# Exploring a nanobody against RNA polymerase subunit G

The starting design is a nanobody modelled against DNA-directed RNA polymerase subunit G from Fervidicoccus, with its CDR2 making most of the contacts.

Target sequence: MTMTSLKFENLEISKISPSIIPSVFESIARSPAGLEVTFEFHAKMQLSYKEGEKLSLSISSQRLEPSGPSSLCGKATLYSIKQKEGKLIYLFSAGGLILRLSSPSQLEGLEVSTDYYFCIDMV

Starting nanobody: QVQLQESGGGLVQAGGSLRLSCAVSGIIFSDAYMYWYRQAPGKQRELVAIIFPYDMWRYADSAKGRFTISRDNTKNTVYLQMDNLKPEDTAVYYCNADDGRGAYWGQGTQVTVSS

Structure prediction before any mutation:
Amino acid sequence: MTMTSLKFENLEISKISPSIIPSVFESIARSPAGLEVTFEFHAKMQLSYKEGEKLSLSISSQRLEPSGPSSLCGKATLYSIKQKEGKLIYLFSAGGLILRLSSPSQLEGLEVSTDYYFCIDMV
Amino acid sequence: QVQLQESGGGLVQAGGSLRLSCAVSGIIFSDAYMYWYRQAPGKQRELVAIIFPYDMWRYADSAKGRFTISRDNTKNTVYLQMDNLKPEDTAVYYCNADDGRGAYWGQGTQVTVSS
């Protein structure tokens, strides 16, 4: 398998809203470069995300070390890559919770049906 | 009856490592939210790390990128790997489980980090 290490900086949370799954919330964050990251989290995870706060996202083929305070980390399967309106949509699932990346360009080293580790860090 | 049994604590010199374990019985472990907390003398109990049923986990600021939480559903056990230990990590470490029906606590395991 290809060794993969991706880092996305300066993701600003633009919206947090309830998901259709009870006690689950959806956070949408965008980078200046046009990357949009959507991720779900559960109320019991004891996270306090707010609109306007900055995040970073790391994706790796190997387990990530906690890199900053209050990291939300996981293991997710990339189950689909779709093209929509000139963007590539990467769909990951972490035990049934969604991590979705909408990118204006191809992200290198990501393969469908492959597990990746991720961490979302507050900056 | 739900039981949580911590082990792996002890005395270690600064810079050292310890691995804490918490064996759980009496719940459906794979559905449980599992927590590590710690309490130093004279201080409030504080969250260290959480591991979720969703193949996800998080760390509180107190873990400072030095701790790793993991679980083994085949052994009904949650772990806390603690590296580069400092005297300020000295505390009783508690395992806690939430299975949606209740919240359950272990008795704690002492970690003492000497300078």

Numbering is sequential along each chain, not by an antibody scheme. Binder D55 and W57 form backbone hydrogen bonds with target strand residues K75 and C73, while binder M56 nestles into a hydrophobic patch including L72, L97 and F118. At a nearby target helix, binder Y33 and F52 lean on K44 and M45 respectively, R58 hydrogen-bonds to the M45 backbone, and D98 forms a salt bridge with K44.

All structures and outcomes here come from comparing predicted interfaces, not from measurements. Each round modifies the best design so far, called the parent.

## Round 1: F to D at position 52

Q: What happens when a CDR2 ring becomes a small acid?

A: Computed binding goes up, and D52 enters the parent. Like phenylalanine, it touches target M45. Binder Y33 gains contact with M45 as Y54 and M56 lose it, and binder Y35 and Y37 gain hydrogen bonds to the target's K44 backbone and Q46. The smaller residue may let its neighbors settle differently around the helix.

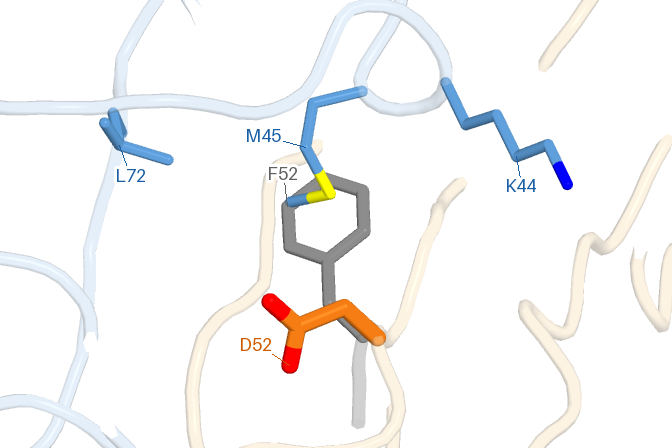
F to D at position 52, with the old side chain gray, the new one orange and target K44, M45 and L72 blue. Each close-up shows one of several predicted models, with close polar atoms joined by dashes; some don't hold up in repeat predictions, and the text doesn't count them.

## Round 2: G to E at position 100

Q: What does another acid in CDR3 do?

A: Computed binding holds level, so the parent stays. Glycine only grazes target K44, and glutamate finds no lasting partner despite its complementary charge.

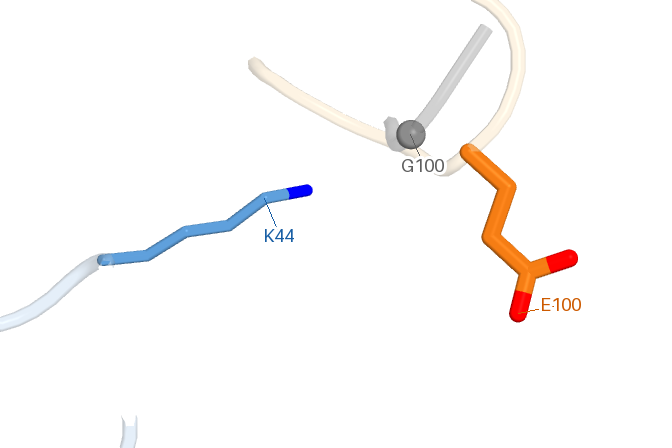
G to E at position 100, with target K44.

## Round 3: D to S at position 55

Q: How does serine compare with aspartate here?

A: The substitution is computed to be favorable and is carried forward. Both residues make the same backbone hydrogen bond with target K75, so the contacts do not explain the gain.

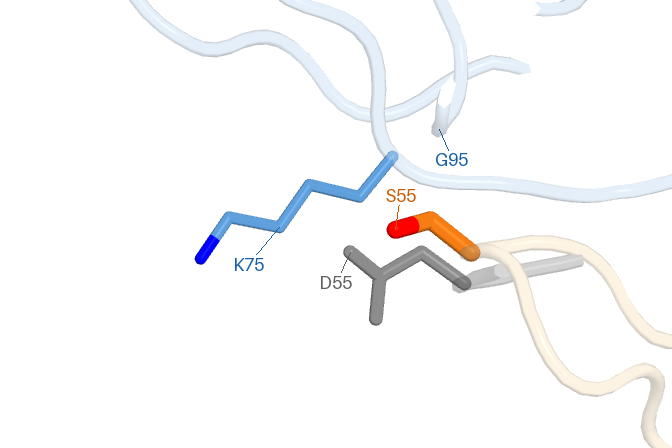
D to S at position 55, with target K75 and G95.

## Round 4: S to F at position 55, Y to F at position 59

Q: What comes of two new phenylalanines in CDR2?

A: This variant is expected to be a weaker binder and is dropped. F55 loses the backbone bond to target K75 and only skims the strand, while F59 keeps tyrosine's contact with target P66. Bulk at 55 may disturb the strand pairing, though neither substitution is tested alone.

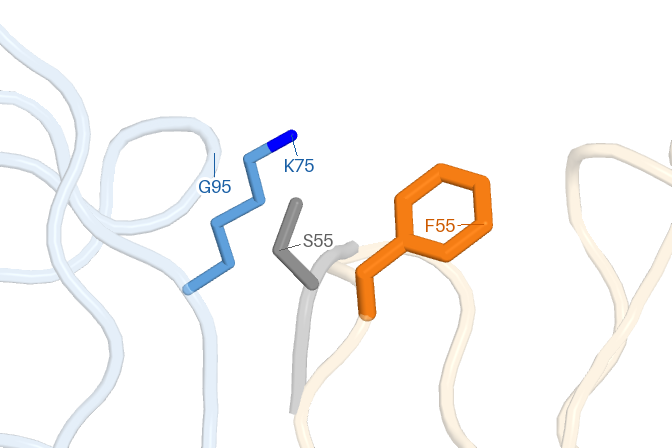
S to F at position 55, with target K75 and G95.

## Round 5: Y to F at position 54, Y to N at position 59

Q: What if both of these tyrosines change?

A: Computed binding goes down, and the parent stands. Position 54 keeps target G95 but loses L97, and position 59 still meets target P66. Binder K64 also loses its hold on target G68. Either substitution could be responsible.

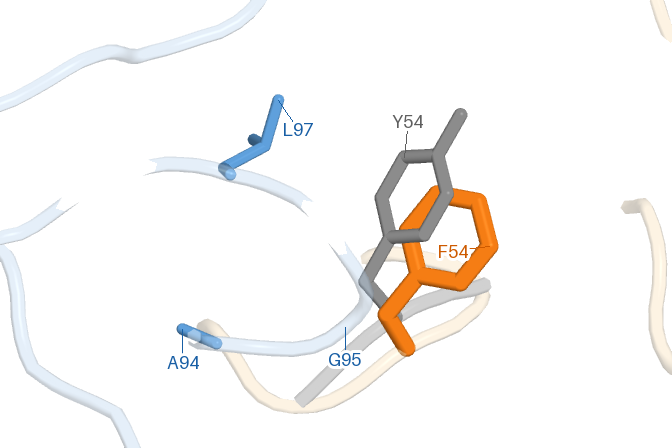
Y to F at position 54, with target A94, G95 and L97.

## Round 6: D to R at position 98

Q: How does reversing a CDR3 charge play out?

A: It is computed to be unfavorable, so D98 stays. The salt bridge with target K44 disappears, and arginine merely brushes K44 and Q46. Placing like charges together probably costs more than binder S55's new hydrogen bonds return.

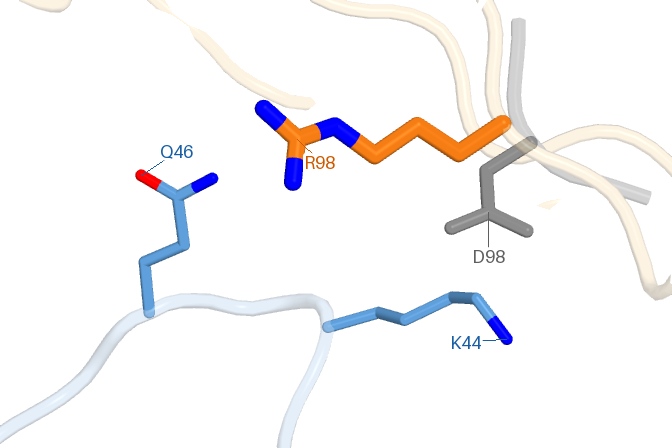
D to R at position 98, with target K44 and Q46.

## Round 7: Y to L at position 59

Q: Does it matter whether this side chain is aromatic?

A: Computed binding is about the same with leucine, and the parent is retained. Leucine rests on target P66 as tyrosine does, suggesting that this contact needs no ring.

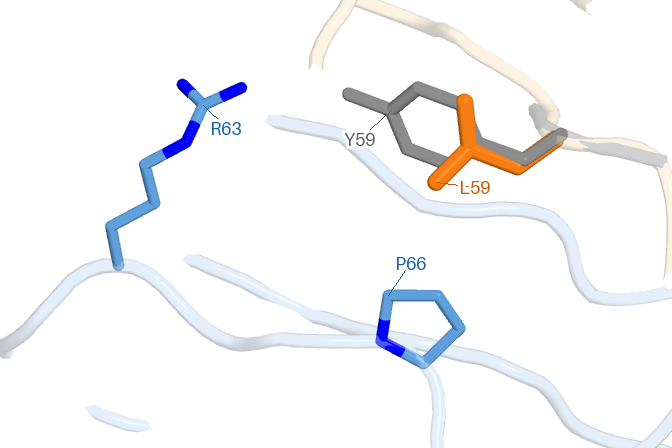
Y to L at position 59, with target R63 and P66.

## Round 8: Y to W at position 33, R to W at position 58

Q: What do two tryptophans do?

A: The variant is expected to be a much weaker binder and is set aside. W33 keeps tyrosine's helix contacts, but W58 loses arginine's hydrogen bonds to the target backbone at M45 and Q46. Binder Y35 and Y37 lose their hydrogen bonds too. Together, the large rings may disrupt this polar network.

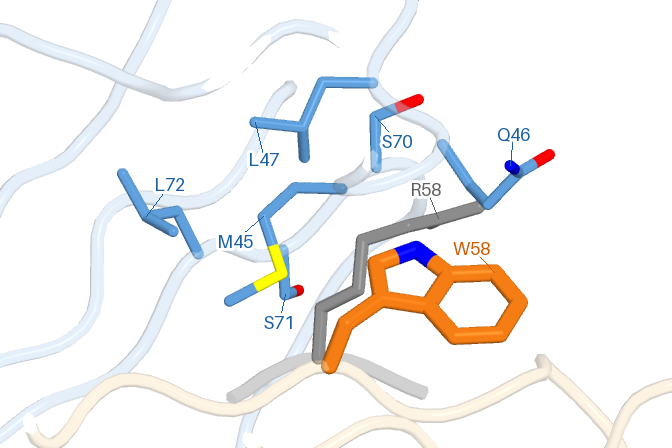
R to W at position 58, with target M45, Q46, L47 and L72.

## Round 9: Y to K at position 54, R to Q at position 58

Q: What if the positive charge moves along CDR2?

A: Computed binding goes down, so neither substitution is kept. K54 touches target G95 but not L97. Q58 still bonds to the target backbone at M45 but not Q46, and binder I69 loses its bond to target R63. The two substitutions' effects cannot be separated.

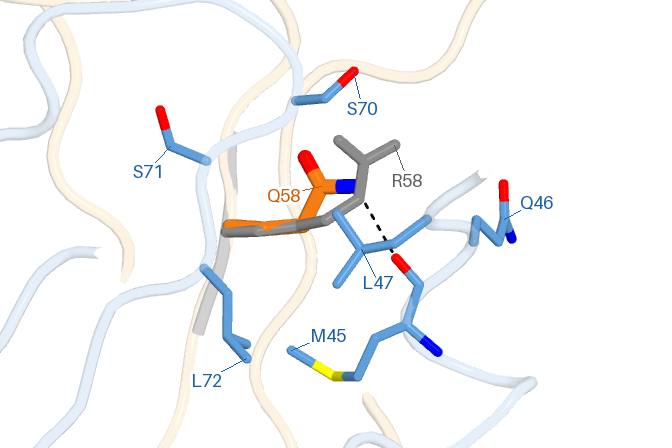
R to Q at position 58, with target M45, Q46, L47 and L72.

## Round 10: Y to P at position 35, R to S at position 58

Q: How do two smaller residues fare?

A: The pair is computed to be roughly neutral, leaving the parent in place. Proline gives up tyrosine's bond to the target K44 backbone, and serine keeps the bond to target M45 but not Q46. New hydrogen bonds from binder S55 to the target backbone at K75 and G95 may compensate.

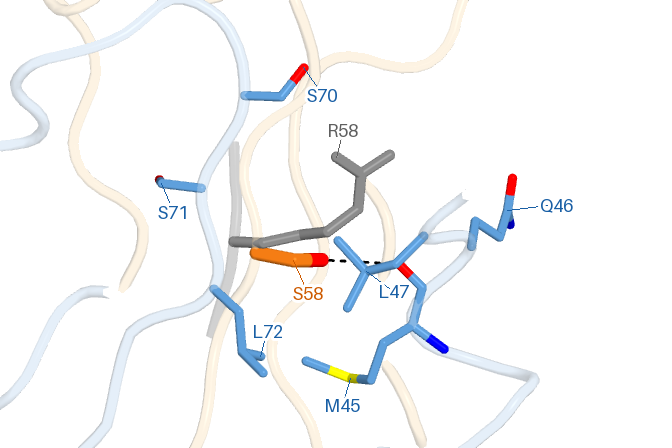
R to S at position 58, with target M45, Q46, L47 and L72.

## Round 11: Y to F at position 33, Y to R at position 35

Q: What follows from replacing both CDR1 tyrosines?

A: The result is expected to be a stronger binder and becomes the parent. F33 still lies against target H42, K44 and M45, so that packing needs no hydroxyl. R35 takes over the hydrogen bond to the target K44 backbone. These similar contacts reveal neither the reason for the gain nor which substitution supplies it.

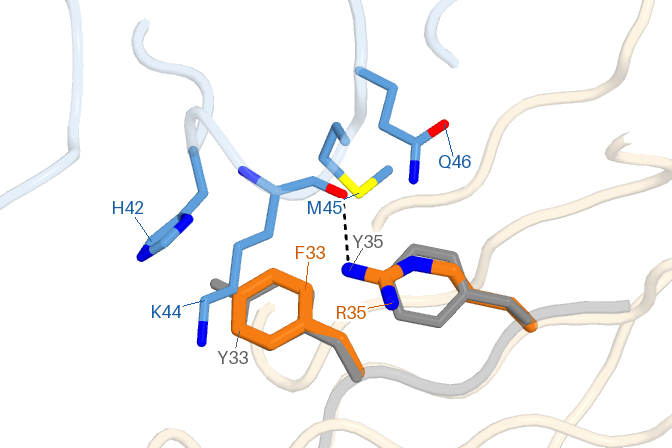
Y to F at position 33 and Y to R at position 35, with target H42, K44, M45 and Q46.

## Round 12: D to E at position 52, Y to Q at position 54

Q: What about a longer acid paired with an amide?

A: Computed binding goes down sharply, and both are discarded. E52 still touches target M45, but position 54 trades target L97 for G95, and binder M56 loses target G74. Lost hydrophobic packing or crowding by the longer acid could contribute.

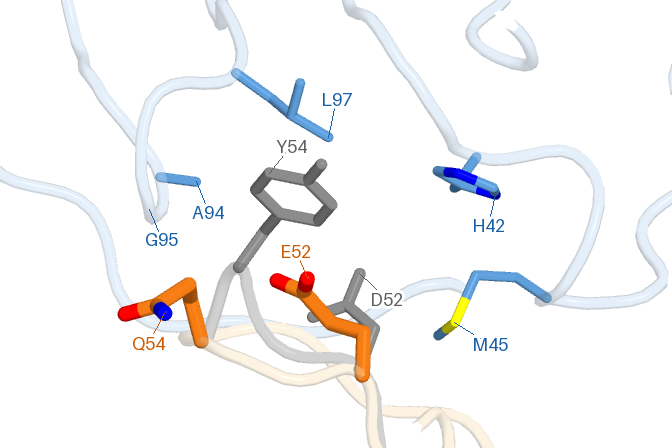
D to E at position 52 and Y to Q at position 54, with target H42, M45, G95 and L97.

## Round 13: F to S at position 33

Q: How does a small polar residue do here?

A: It is computed to be strongly unfavorable, so F33 remains. Where the ring covers target H42, K44 and M45, serine hardly reaches K44. This surface appears to need a broad side chain against it.

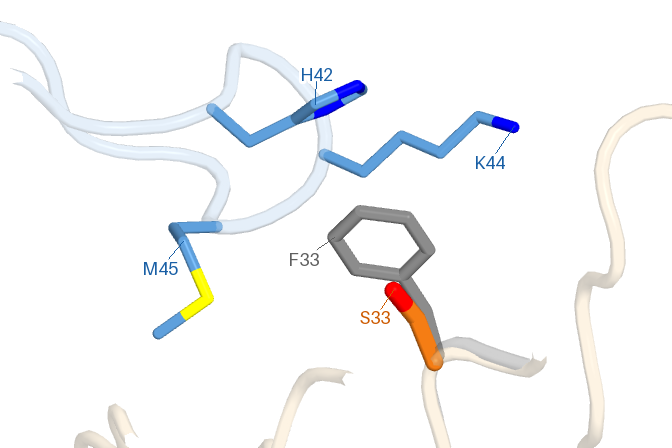
F to S at position 33, with target H42, K44 and M45.

## Round 14: G to Y at position 100

Q: What does adding a ring to CDR3 change?

A: Computed binding hardly moves, and glycine stays. Binder D99 gains a backbone hydrogen bond to target K44, but tyrosine, like glycine, makes only glancing contact there.

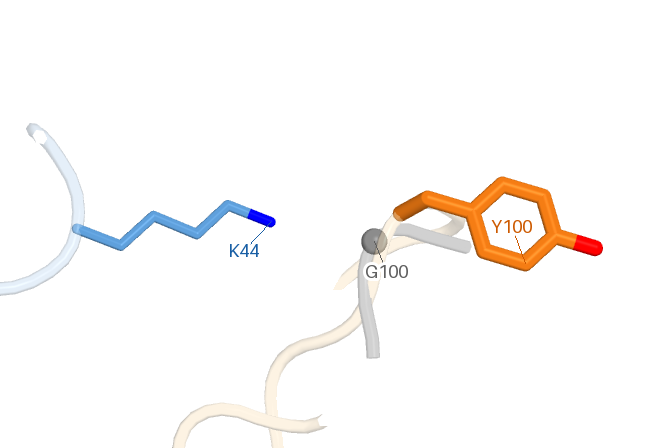
G to Y at position 100, with target K44.

## Round 15: M to Q at position 56

Q: What if methionine gives way to a polar residue of similar length?

A: The substitution is computed to be about neutral, and the parent keeps M56. Glutamine retains target L72 and F118, loses G74, A94 and L97, and hydrogen-bonds to the target E40 backbone. That bond may offset the lost packing.

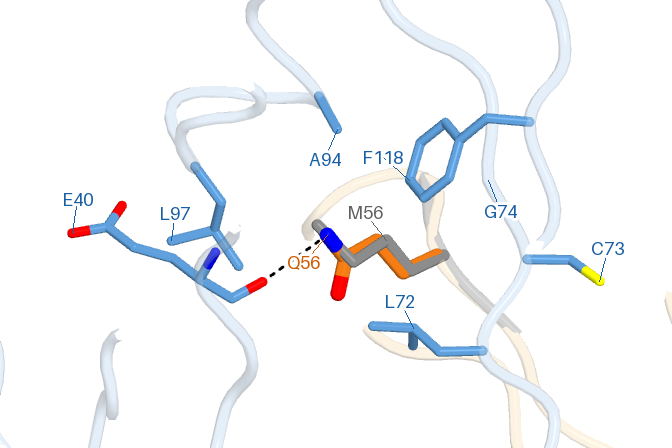
M to Q at position 56, with target E40, L72, A94, L97 and F118.

## Round 16: R to Q at position 35

Q: How does a neutral amide compare with arginine?

A: Computed binding is essentially unchanged, so R35 stays. Glutamine loses the bond to the target K44 backbone and only grazes Q46, suggesting that neither this bond nor the charge is essential.

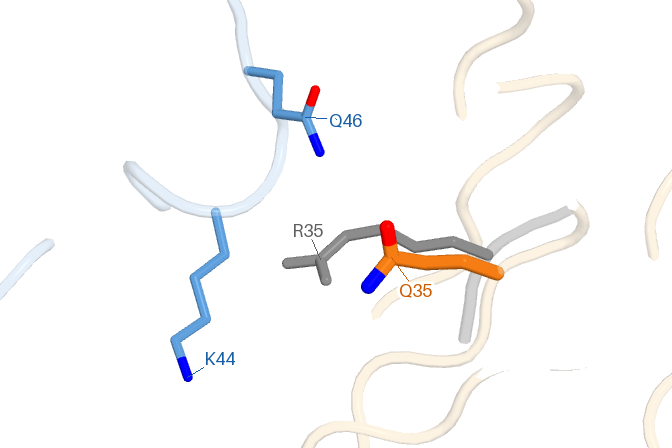
R to Q at position 35, with target K44 and Q46.

## The final design

The best design is the parent from round 11, expected to be a much stronger binder than the start. It carries Y to F at position 33, Y to R at position 35, F to D at position 52 and D to S at position 55, and its interface is predicted with confidence.

Final nanobody: QVQLQESGGGLVQAGGSLRLSCAVSGIIFSDAFMRWYRQAPGKQRELVAIIDPYSMWRYADSAKGRFTISRDNTKNTVYLQMDNLKPEDTAVYYCNADDGRGAYWGQGTQVTVSS

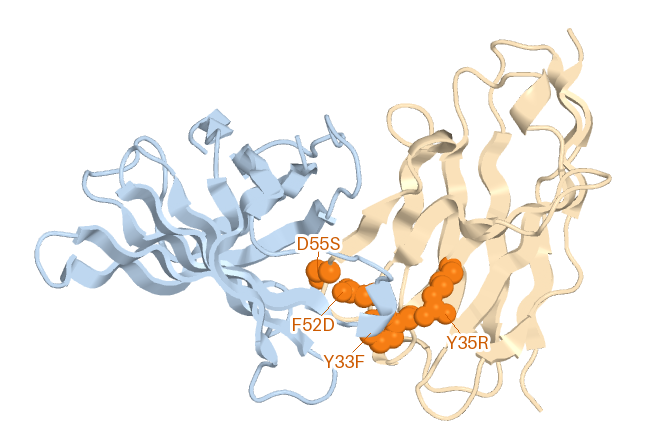
The final complex, with the target pale blue, the binder pale orange and side chains that differ from the start as orange spheres.

## What this target wants

The predictions favor a binder that grips both the target strand at C73 to K75 and the helix at K44 and M45. Along the strand, they favor a small serine at binder position 55, beside methionine or glutamine at 56. Binder W57 also pairs with this strand, though it is never varied.

Around the helix, they favor a ring at binder position 33, aspartate over phenylalanine at 52, and an acid at 98 facing target K44. Tyrosine at 54 and a hydrogen-bond donor at 58 look worth keeping, although that evidence comes only from paired substitutions. Positions 35, 59 and 100 tolerate some variety.

The clearest things to avoid for predicted binding are serine at 33 and arginine at 98. Pairs that put bulky rings at 55 or 58, or that replace Y54, are also computed to be unfavorable.